Interviewer: Which surface of the target does the binder cover? The target is a bacterial DUF4387 domain-containing protein, and the binder is a helical minibinder of 91 residues.

Target: MATIYQTAKYIRSKSAGPFWFTIDIFCDGPERFAEFKNSKNIRAETFARIYGAEPDQVKLFFVPDINVIKISIPRKNPQGYRYEKDMHGGQQYTLILDVEL

Starting binder: GDELIEYFLSFDFSEASIEEIKEVIKKLFEAEEEYEKGKNKKLVAAIFYIVVVDLYLSGHPGAKEFIKELLDYGENLFGKDKAEELKEALQ

A model of the two together, with the target as the first chain:
Amino acid sequence: MATIYQTAKYIRSKSAGPFWFTIDIFCDGPERFAEFKNSKNIRAETFARIYGAEPDQVKLFFVPDINVIKISIPRKNPQGYRYEKDMHGGQQYTLILDVEL
Amino acid sequence: GDELIEYFLSFDFSEASIEEIKEVIKKLFEAEEEYEKGKNKKLVAAIFYIVVVDLYLSGHPGAKEFIKELLDYGENLFGKDKAEELKEALQ
Repeated sequence: MATIYQTAKYIRSKSAGPFWFTIDIFCDGPERFAEFKNSKNIRAETFARIYGAEPDQVKLFFVPDINVIKISIPRKNPQGYRYEKDMHGGQQYTLILDVEL
Repeated sequence: GDELIEYFLSFDFSEASIEEIKEVIKKLFEAEEEYEKGKNKKLVAAIFYIVVVDLYLSGHPGAKEFIKELLDYGENLFGKDKAEELKEALQ
């Protein structure tokens, strides 16, 4: 089965305030987007498990007109962990690359 | 197309000043105006959607006011029903 890494055009993550981050999966066209939308594994429970969050804290936004999937995920801090905003938020997506569609 | 998507999706509202957010919103309305002249309205509507979502998720103290402005304008772009669905999804 193809993975997120193999199917996406590119992937980016960023901070969304102090308690959340988001991952954007950019697809090269509607066909690649449909592979994500129709996948059994592209769902909140999958990403919740990866990041140690509850499924109802994870939100997925499928945006077909621009072929993007946005995933909102709570960060594990605020347990006093110190962070550099770009570095910490910018590398969160690496954990999802091997997820099979 | 892709350059416009990249610009708006790369912006981090949680770190932005009020003035920086206003500048991004100004650019969104400029892009909307250009797209009205012969471009794909669905692209512009999708970008409005993403900006609203990102503002909401940012936790920025001014986000609610900006979101209201964008949703009111967006009804002209993607219709009242879709604007209401977005409002409910962001609750």

Designer: It covers a face of beta strands and an adjoining loop. There the target offers hydrophobic Phe26, Phe61, Val63, Ile66 and Val68 beside positively charged Arg12, Lys14 and Lys70, and the binder meets them mainly with helices 1 and 3. All structures and binding outcomes here are computed, not measured. Each trial mutates the parent sequence, meaning the best binder so far, and is compared with it.

Interviewer: True or false: Asp12Gln, Leu43Phe and Tyr49Thr together would favor binding.

Designer: False; they are predicted to disfavor it. In the parent sequence, Tyr49 rests against target Val63, while Asp12 and Leu43 only graze target Ser15 and Ile66. The variant has no reliable pose. Losing the aromatic ring may cost packing, but no mutation can be singled out.

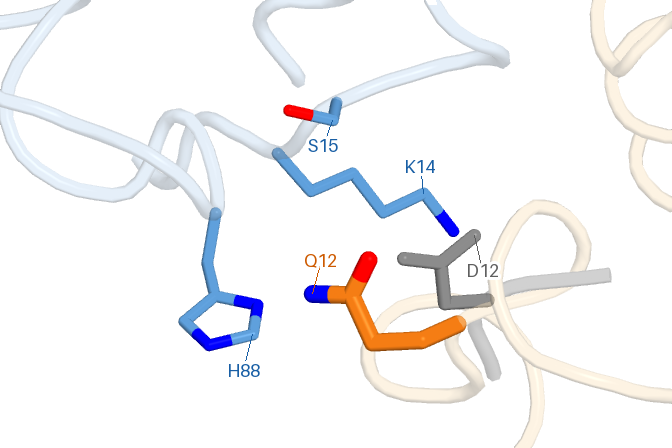
Asp12Gln near target Lys14, Ser15 and His88, with the old side chain gray, the new one orange and target residues blue. Throughout, dashed lines are the polar contacts of just the one model drawn; the text goes by what most predictions agree on, which may be fewer bonds.

Interviewer: Explain what Ile50Val does to binding.

Designer: It enhances predicted binding and is kept. On helix 3, Ile50 lies against target Lys70, whereas valine meets target Val63. Binder Leu9 also gains contact with target Ile66. Removing one carbon may let the helix settle better onto the hydrophobic patch.

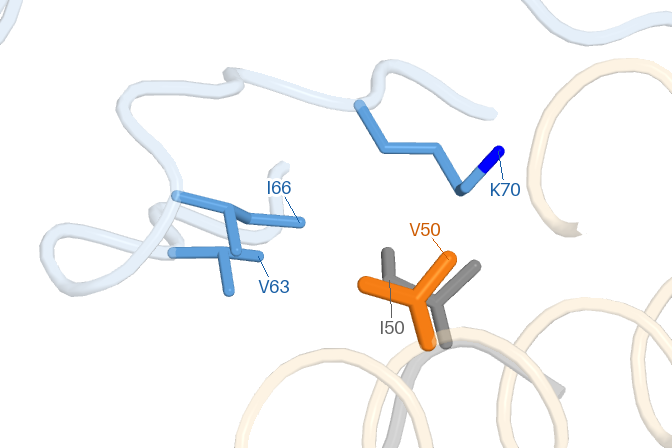
Ile50Val beside target Val63, Ile66 and Lys70.

Interviewer: Are Leu9Met and Leu43Ile harmful or helpful to the complex?

Designer: Helpful in the predictions, and both carry forward. On helix 1, Met9 keeps the backbone hydrogen bond to target Lys14 and the packing with Phe26 and Val68. It reaches target Asp24 but gives up Arg12 and Ile66. Ile43 now sits against that Ile66, which leucine only brushed, while binder Leu57 leaves target Thr22. Flexible methionine and branched isoleucine may share this surface better.

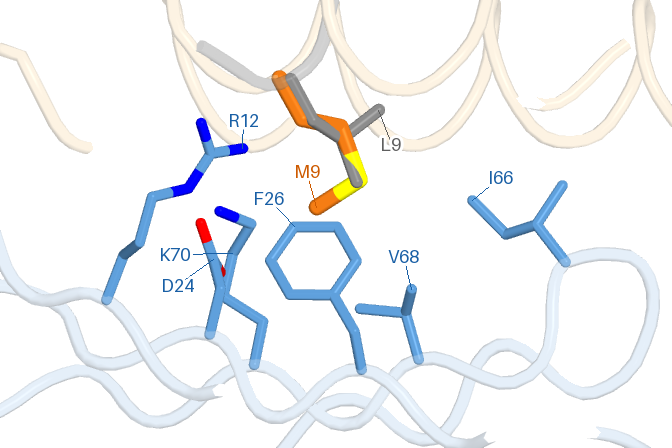
Leu9Met among target Arg12, Asp24, Phe26 and Val68.

Interviewer: Are Asp2Glu, Ala46Ile and Asp54Met likely to be harmful to binding?

Designer: Yes, predicted to be very harmful, with no dependable pose. In the parent sequence, Asp2 pairs with target Lys9, Ala46 touches target Ile66, and Asp54 forms salt bridges with target Lys14 and Lys70. Methionine cannot replace that charge, and isoleucine may crowd the target's loop.

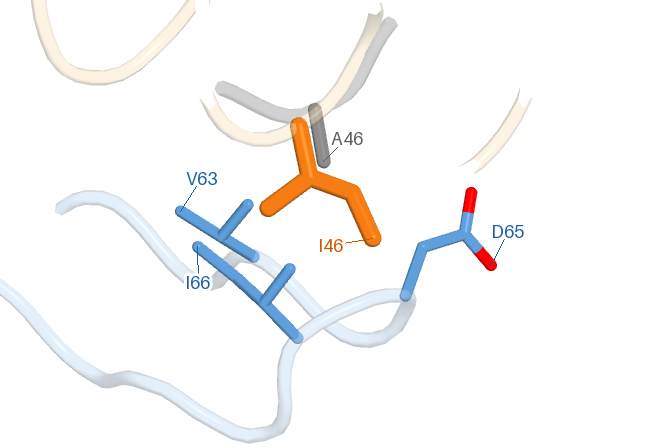
Ala46Ile overlaid on the parent pose, near target Val63, Asp65 and Ile66.

Interviewer: Are Met9Glu and Ile43Ala expected to enhance or reduce affinity?

Designer: They are expected to reduce it greatly, and the binder's placement becomes uncertain. Glutamate would bring a negative charge to where methionine meets target Asp24, Phe26 and Val68, and alanine may be too short to reach target Ile66.

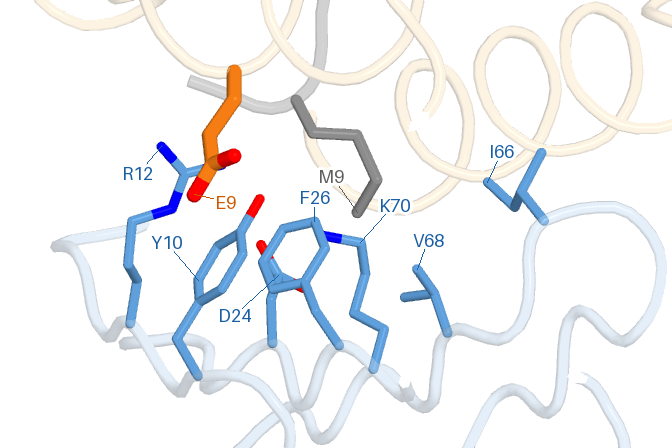
Met9Glu overlaid on the parent pose, near target Asp24, Phe26 and Val68.

Interviewer: True or false: Ser14Ala with Val53Ile would favor binding.

Designer: True, as modelled, and both join the parent sequence. Ile53 keeps valine's contact with target Phe61 and adds Lys70, plausibly through its extra carbon. In the binder's loop, Ala14 only skims the target, as serine did. Binder Leu57 gains target Trp20, binder Ala89 gains target Phe61, and the backbone hydrogen bond of binder Ser58 shifts from target Gly17 to Ala16.

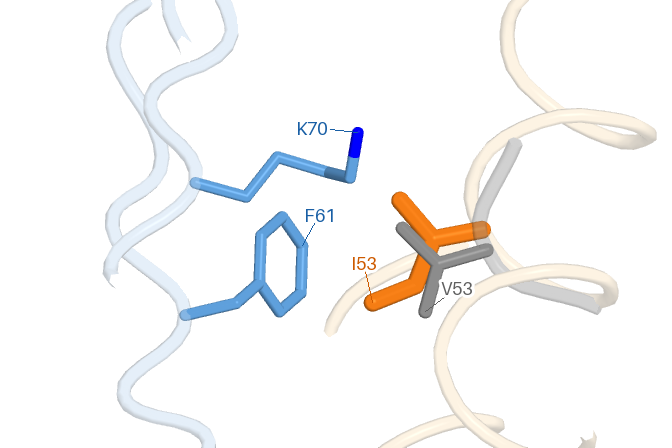
Val53Ile beside target Phe61 and Lys70.

Interviewer: What does Ser58His do to binding?

Designer: It severely impairs predicted binding. Histidine leans on target Ala16, but the backbone hydrogen bond there disappears. Binder Glu6 also loses target Tyr10 and Arg12, and binder Leu57 loses target Trp20. Such scattered losses suggest that the bulky ring shifts the whole binder.

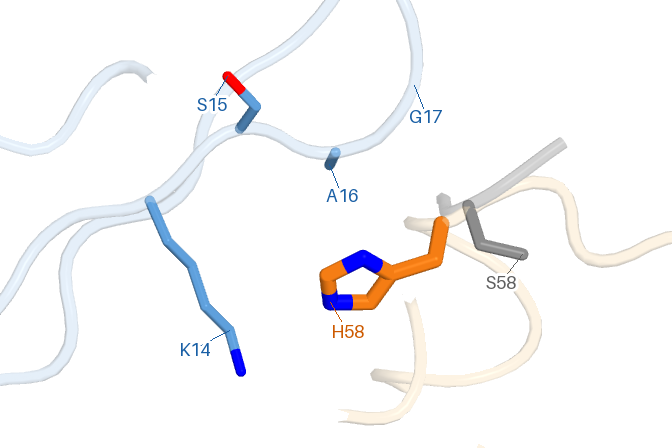
Ser58His beside target Lys14, Ser15, Ala16 and Gly17.

Interviewer: Is Ile43Val harmful or helpful?

Designer: Neither; it is predicted to be roughly neutral, so Ile43 stays. Valine still meets target Ile66, and binder Leu86 picks up target Phe61. Either branched side chain seems sufficient here.

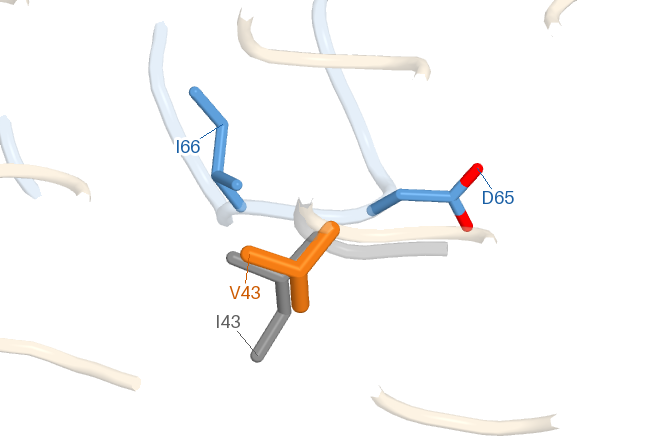
Ile43Val beside target Asp65 and Ile66.

Interviewer: Are Lys42Arg and Leu77Ala likely to harm binding?

Designer: Yes, the pair is predicted to be harmful. Arg42 keeps lysine's packing against target Asp65 and adds a salt bridge, and binder Ala46 also reaches that aspartate. However, binder Ala89 loses target Phe61. Position 77, on helix 4, has no lasting target contact in either form, so any cost of shrinking it may lie in the binder's own packing.

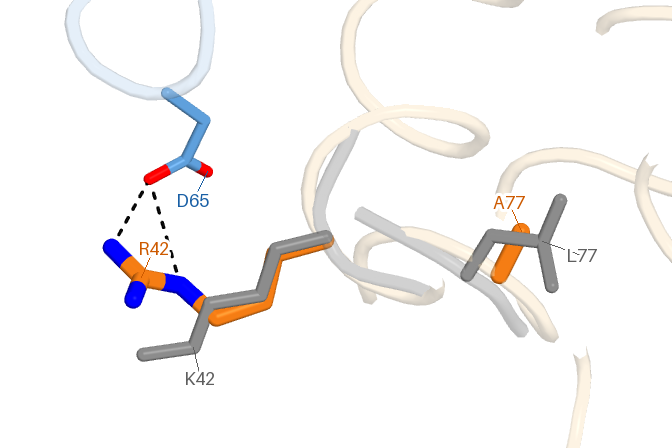
Lys42Arg and Leu77Ala, shown with target Asp65.

Interviewer: Should Lys42Met and Ser58Asn enhance or reduce affinity?

Designer: They are expected to reduce it sharply. Met42 still touches target Asp65 but lacks a complementary charge. Asn58 packs against target Ala16 and bonds to the Gly17 backbone, giving up the backbone pairing with Ala16. Target Phe61 gains binder Tyr49 and loses binder Leu90. The lost pairing recalls histidine, though either mutation could be responsible.

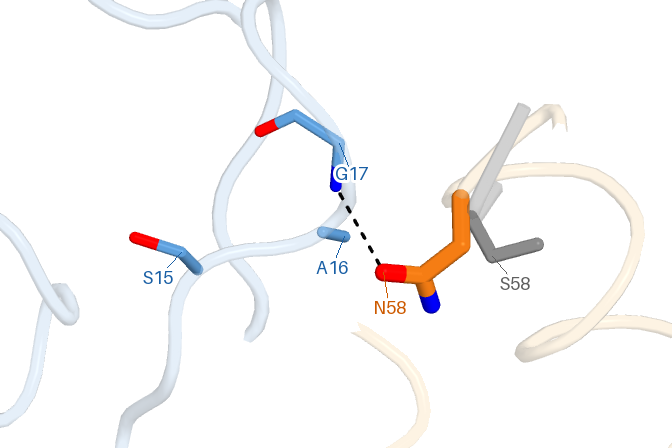
Ser58Asn beside target Ser15, Ala16 and Gly17.

Interviewer: True or false: Glu6Leu with Leu86Asn would favor binding.

Designer: False; predicted binding is far worse, and no trustworthy pose emerges. Leucine cannot reproduce the hydrogen bond from Glu6 to target Tyr10 or its salt bridge with target Arg12. Leu86 only grazes target Phe61, but polar asparagine might unsettle helix 5.

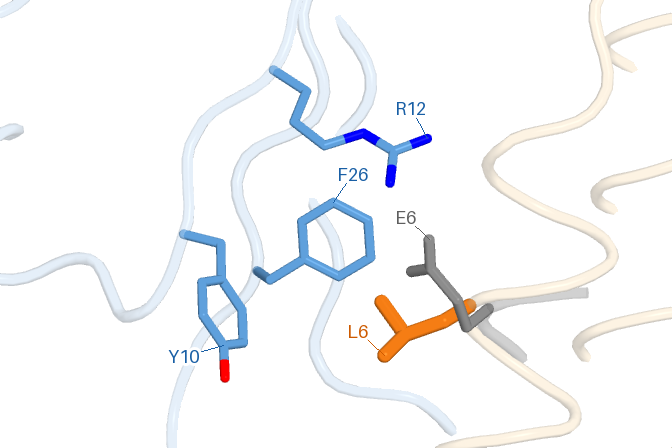
Glu6Leu near target Tyr10, Arg12 and Phe26.

Interviewer: Explain what Ile43Val and Ala46Leu do to binding.

Designer: They greatly impair modelled binding and leave the pose unresolved. Both original residues contact target Ile66. Since Ile43Val alone is about neutral, Ala46Leu is the likely cause. Together with the trial containing Ala46Ile, this suggests there is little room at position 46.

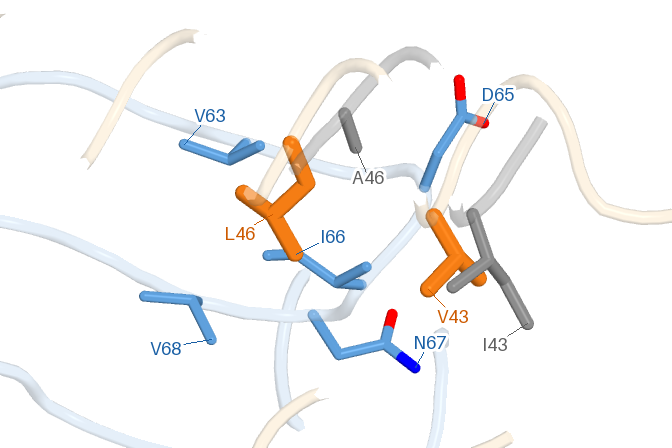
Ala46Leu and Ile43Val overlaid on the parent pose, near target Val63, Asp65 and Ile66.

Interviewer: Are Glu6Leu, Ala14Ser and Asp54Glu harmful or helpful?

Designer: Very harmful, by prediction. Leu6 exchanges polar bonds with target Tyr10 and Arg12 for contact with Phe26, while Ser14 remains peripheral. Glu54 keeps the salt bridge to target Lys70 and adds Lys14, but approaches target Asp24, which may repel it. Binder Met9 loses target Val68, Ile53 loses target Lys70, and Ser58 loses its backbone bond to target Ala16. An extra salt bridge need not improve an interface.

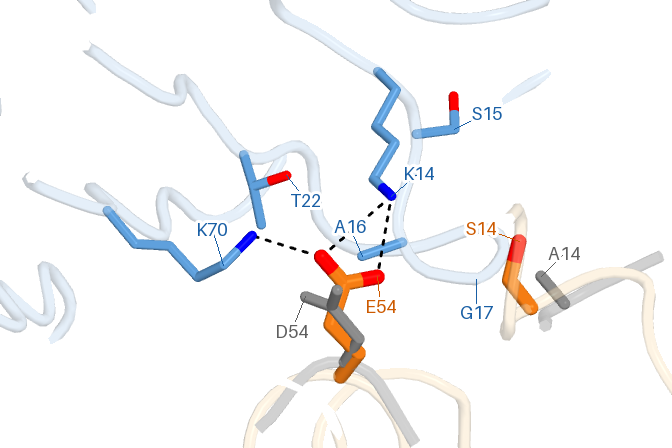
Asp54Glu and Ala14Ser, with target Lys14, Ala16, Gly17 and Lys70.

Interviewer: Are Met9Glu, Ser10Asp and Asp54Glu likely to be harmful?

Designer: Yes, strongly so in the predictions, with no credible pose. Ser10 only brushes target Arg12 and Lys14, and Asp54 pairs with target Lys70. Acids might seem suited to those partners, but Glu9 sacrifices a hydrophobic side chain, and both glutamates could be repelled by target Asp24.

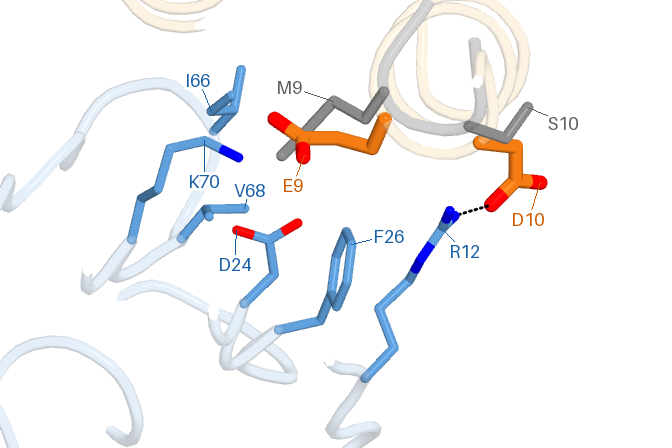
Met9Glu and Ser10Asp near target Arg12, Asp24 and Phe26.

Interviewer: Are Lys42Arg, Ile47Leu and Phe78Tyr expected to enhance or reduce affinity?

Designer: They are expected to enhance it, and all are kept. Arg42 again adds a salt bridge with target Asp65, Leu47 just reaches target Ile66, and position 78 still makes no stable contact. Binder Ala14 and Tyr49 gain packing with target Ala16 and Phe61 respectively, and binder Lys82 bonds to the backbone of target Phe62. Binder Glu6 loses target Tyr10, and Leu90 loses target Phe61. Arginine's presence here hints that Leu77Ala is behind the earlier setback.

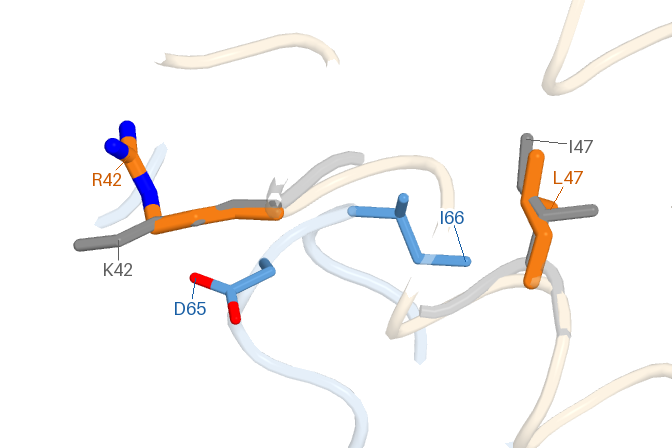
Lys42Arg and Ile47Leu beside target Asp65 and Ile66.

Interviewer: True or false: Ala14Ser, Ile43Leu and Ile53Trp would favor binding.

Designer: False; they are predicted to disfavor it heavily. Trp53 retains target Phe61 and Lys70 and adds Lys59, Leu60 and a hydrogen bond to Ser72. Binder Leu57 and Leu90 also reach target Lys59. Yet Ser14 and Leu43 loosen from target Ala16 and Ile66, and binder Tyr49, Leu57 and Ser58 lose their respective links to target Val63, Ser72 and Ala16. The large ring may gain contacts by displacing its neighbors.

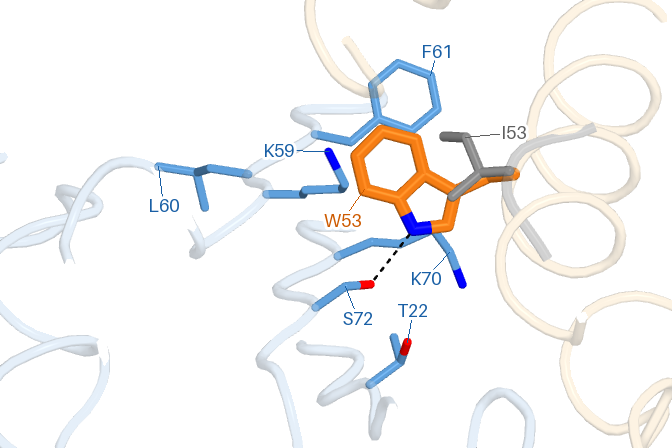
Ile53Trp among target Lys59, Leu60, Phe61, Lys70 and Ser72.

Interviewer: What do Gly1Ser, Tyr35Asn and Ser58Thr do to binding?

Designer: They enhance computed binding and carry forward. Compact Thr58 preserves the backbone bond with target Ala16, unlike histidine or asparagine, and binder Val50 gains target Lys70. Loop positions 1 and 35 make no persistent target contact before or after, so the contacts explain the gain only partly.

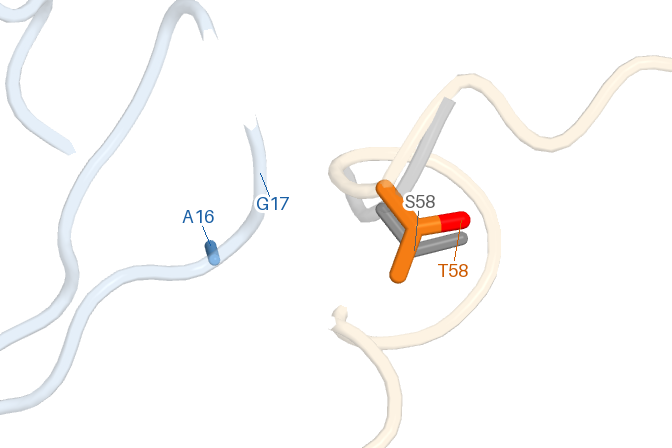
Ser58Thr beside target Ala16 and Gly17.

Interviewer: Are Lys37Glu and Phe66Leu harmful or helpful?

Designer: Neither; predicted binding is about the same, and the parent sequence stands. These binder positions, in a loop and helix 4, do not steadily engage the target in either form.

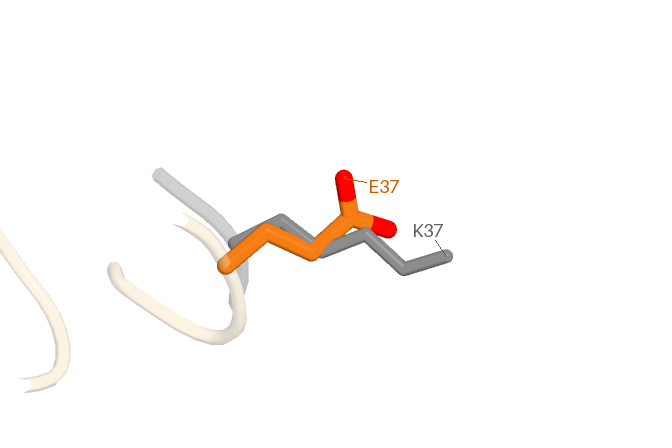
Lys37Glu, with no target residue close enough to draw.

Interviewer: Which design is best overall?

Designer: The one carrying Gly1Ser, Leu9Met, Ser14Ala, Tyr35Asn, Lys42Arg, Leu43Ile, Ile47Leu, Ile50Val, Val53Ile, Ser58Thr and Phe78Tyr. Its predicted binding is far better than the starting binder's, and its interface is modelled with confidence.

Final binder: SDELIEYFMSFDFAEASIEEIKEVIKKLFEAEEENEKGKNKRIVAALFYVVVIDLYLTGHPGAKEFIKELLDYGENLYGKDKAEELKEALQ

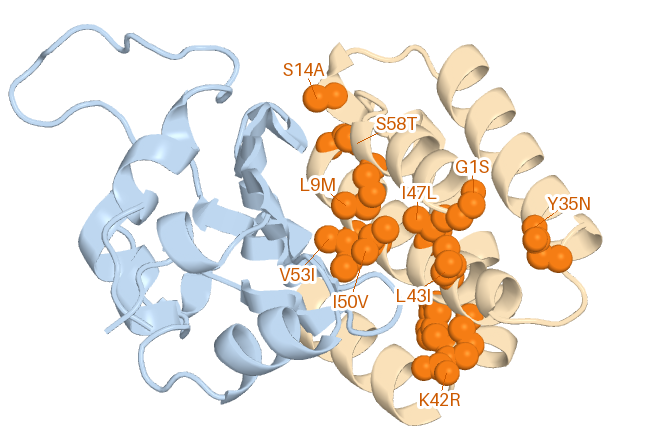
The final complex, with the target pale blue, the binder pale orange and side chains that differ from the start as orange spheres.

Interviewer: What does this target want from a binder?

Designer: The predictions favor hydrophobic side chains of moderate size: Met9 against target Phe26, isoleucine or valine at 43 and small Ala46 against target Ile66, and Tyr49, Val50 and Ile53 over target Phe61 and Val63. Binder Leu57 covers target Ala16, Trp20 and Ser72. Around these they favor matched charges, with binder Glu6, Arg42 and Asp54 facing target Arg12, Asp65 and Lys70 respectively, and serine or threonine at 58 to preserve the backbone bond with target Ala16.

They most clearly disfavor bulk at binder positions 46 and 58. Glutamate at 9, tryptophan at 53 and replacements for Glu6 or Asp54 also look worth avoiding, although that evidence comes only from combined mutations.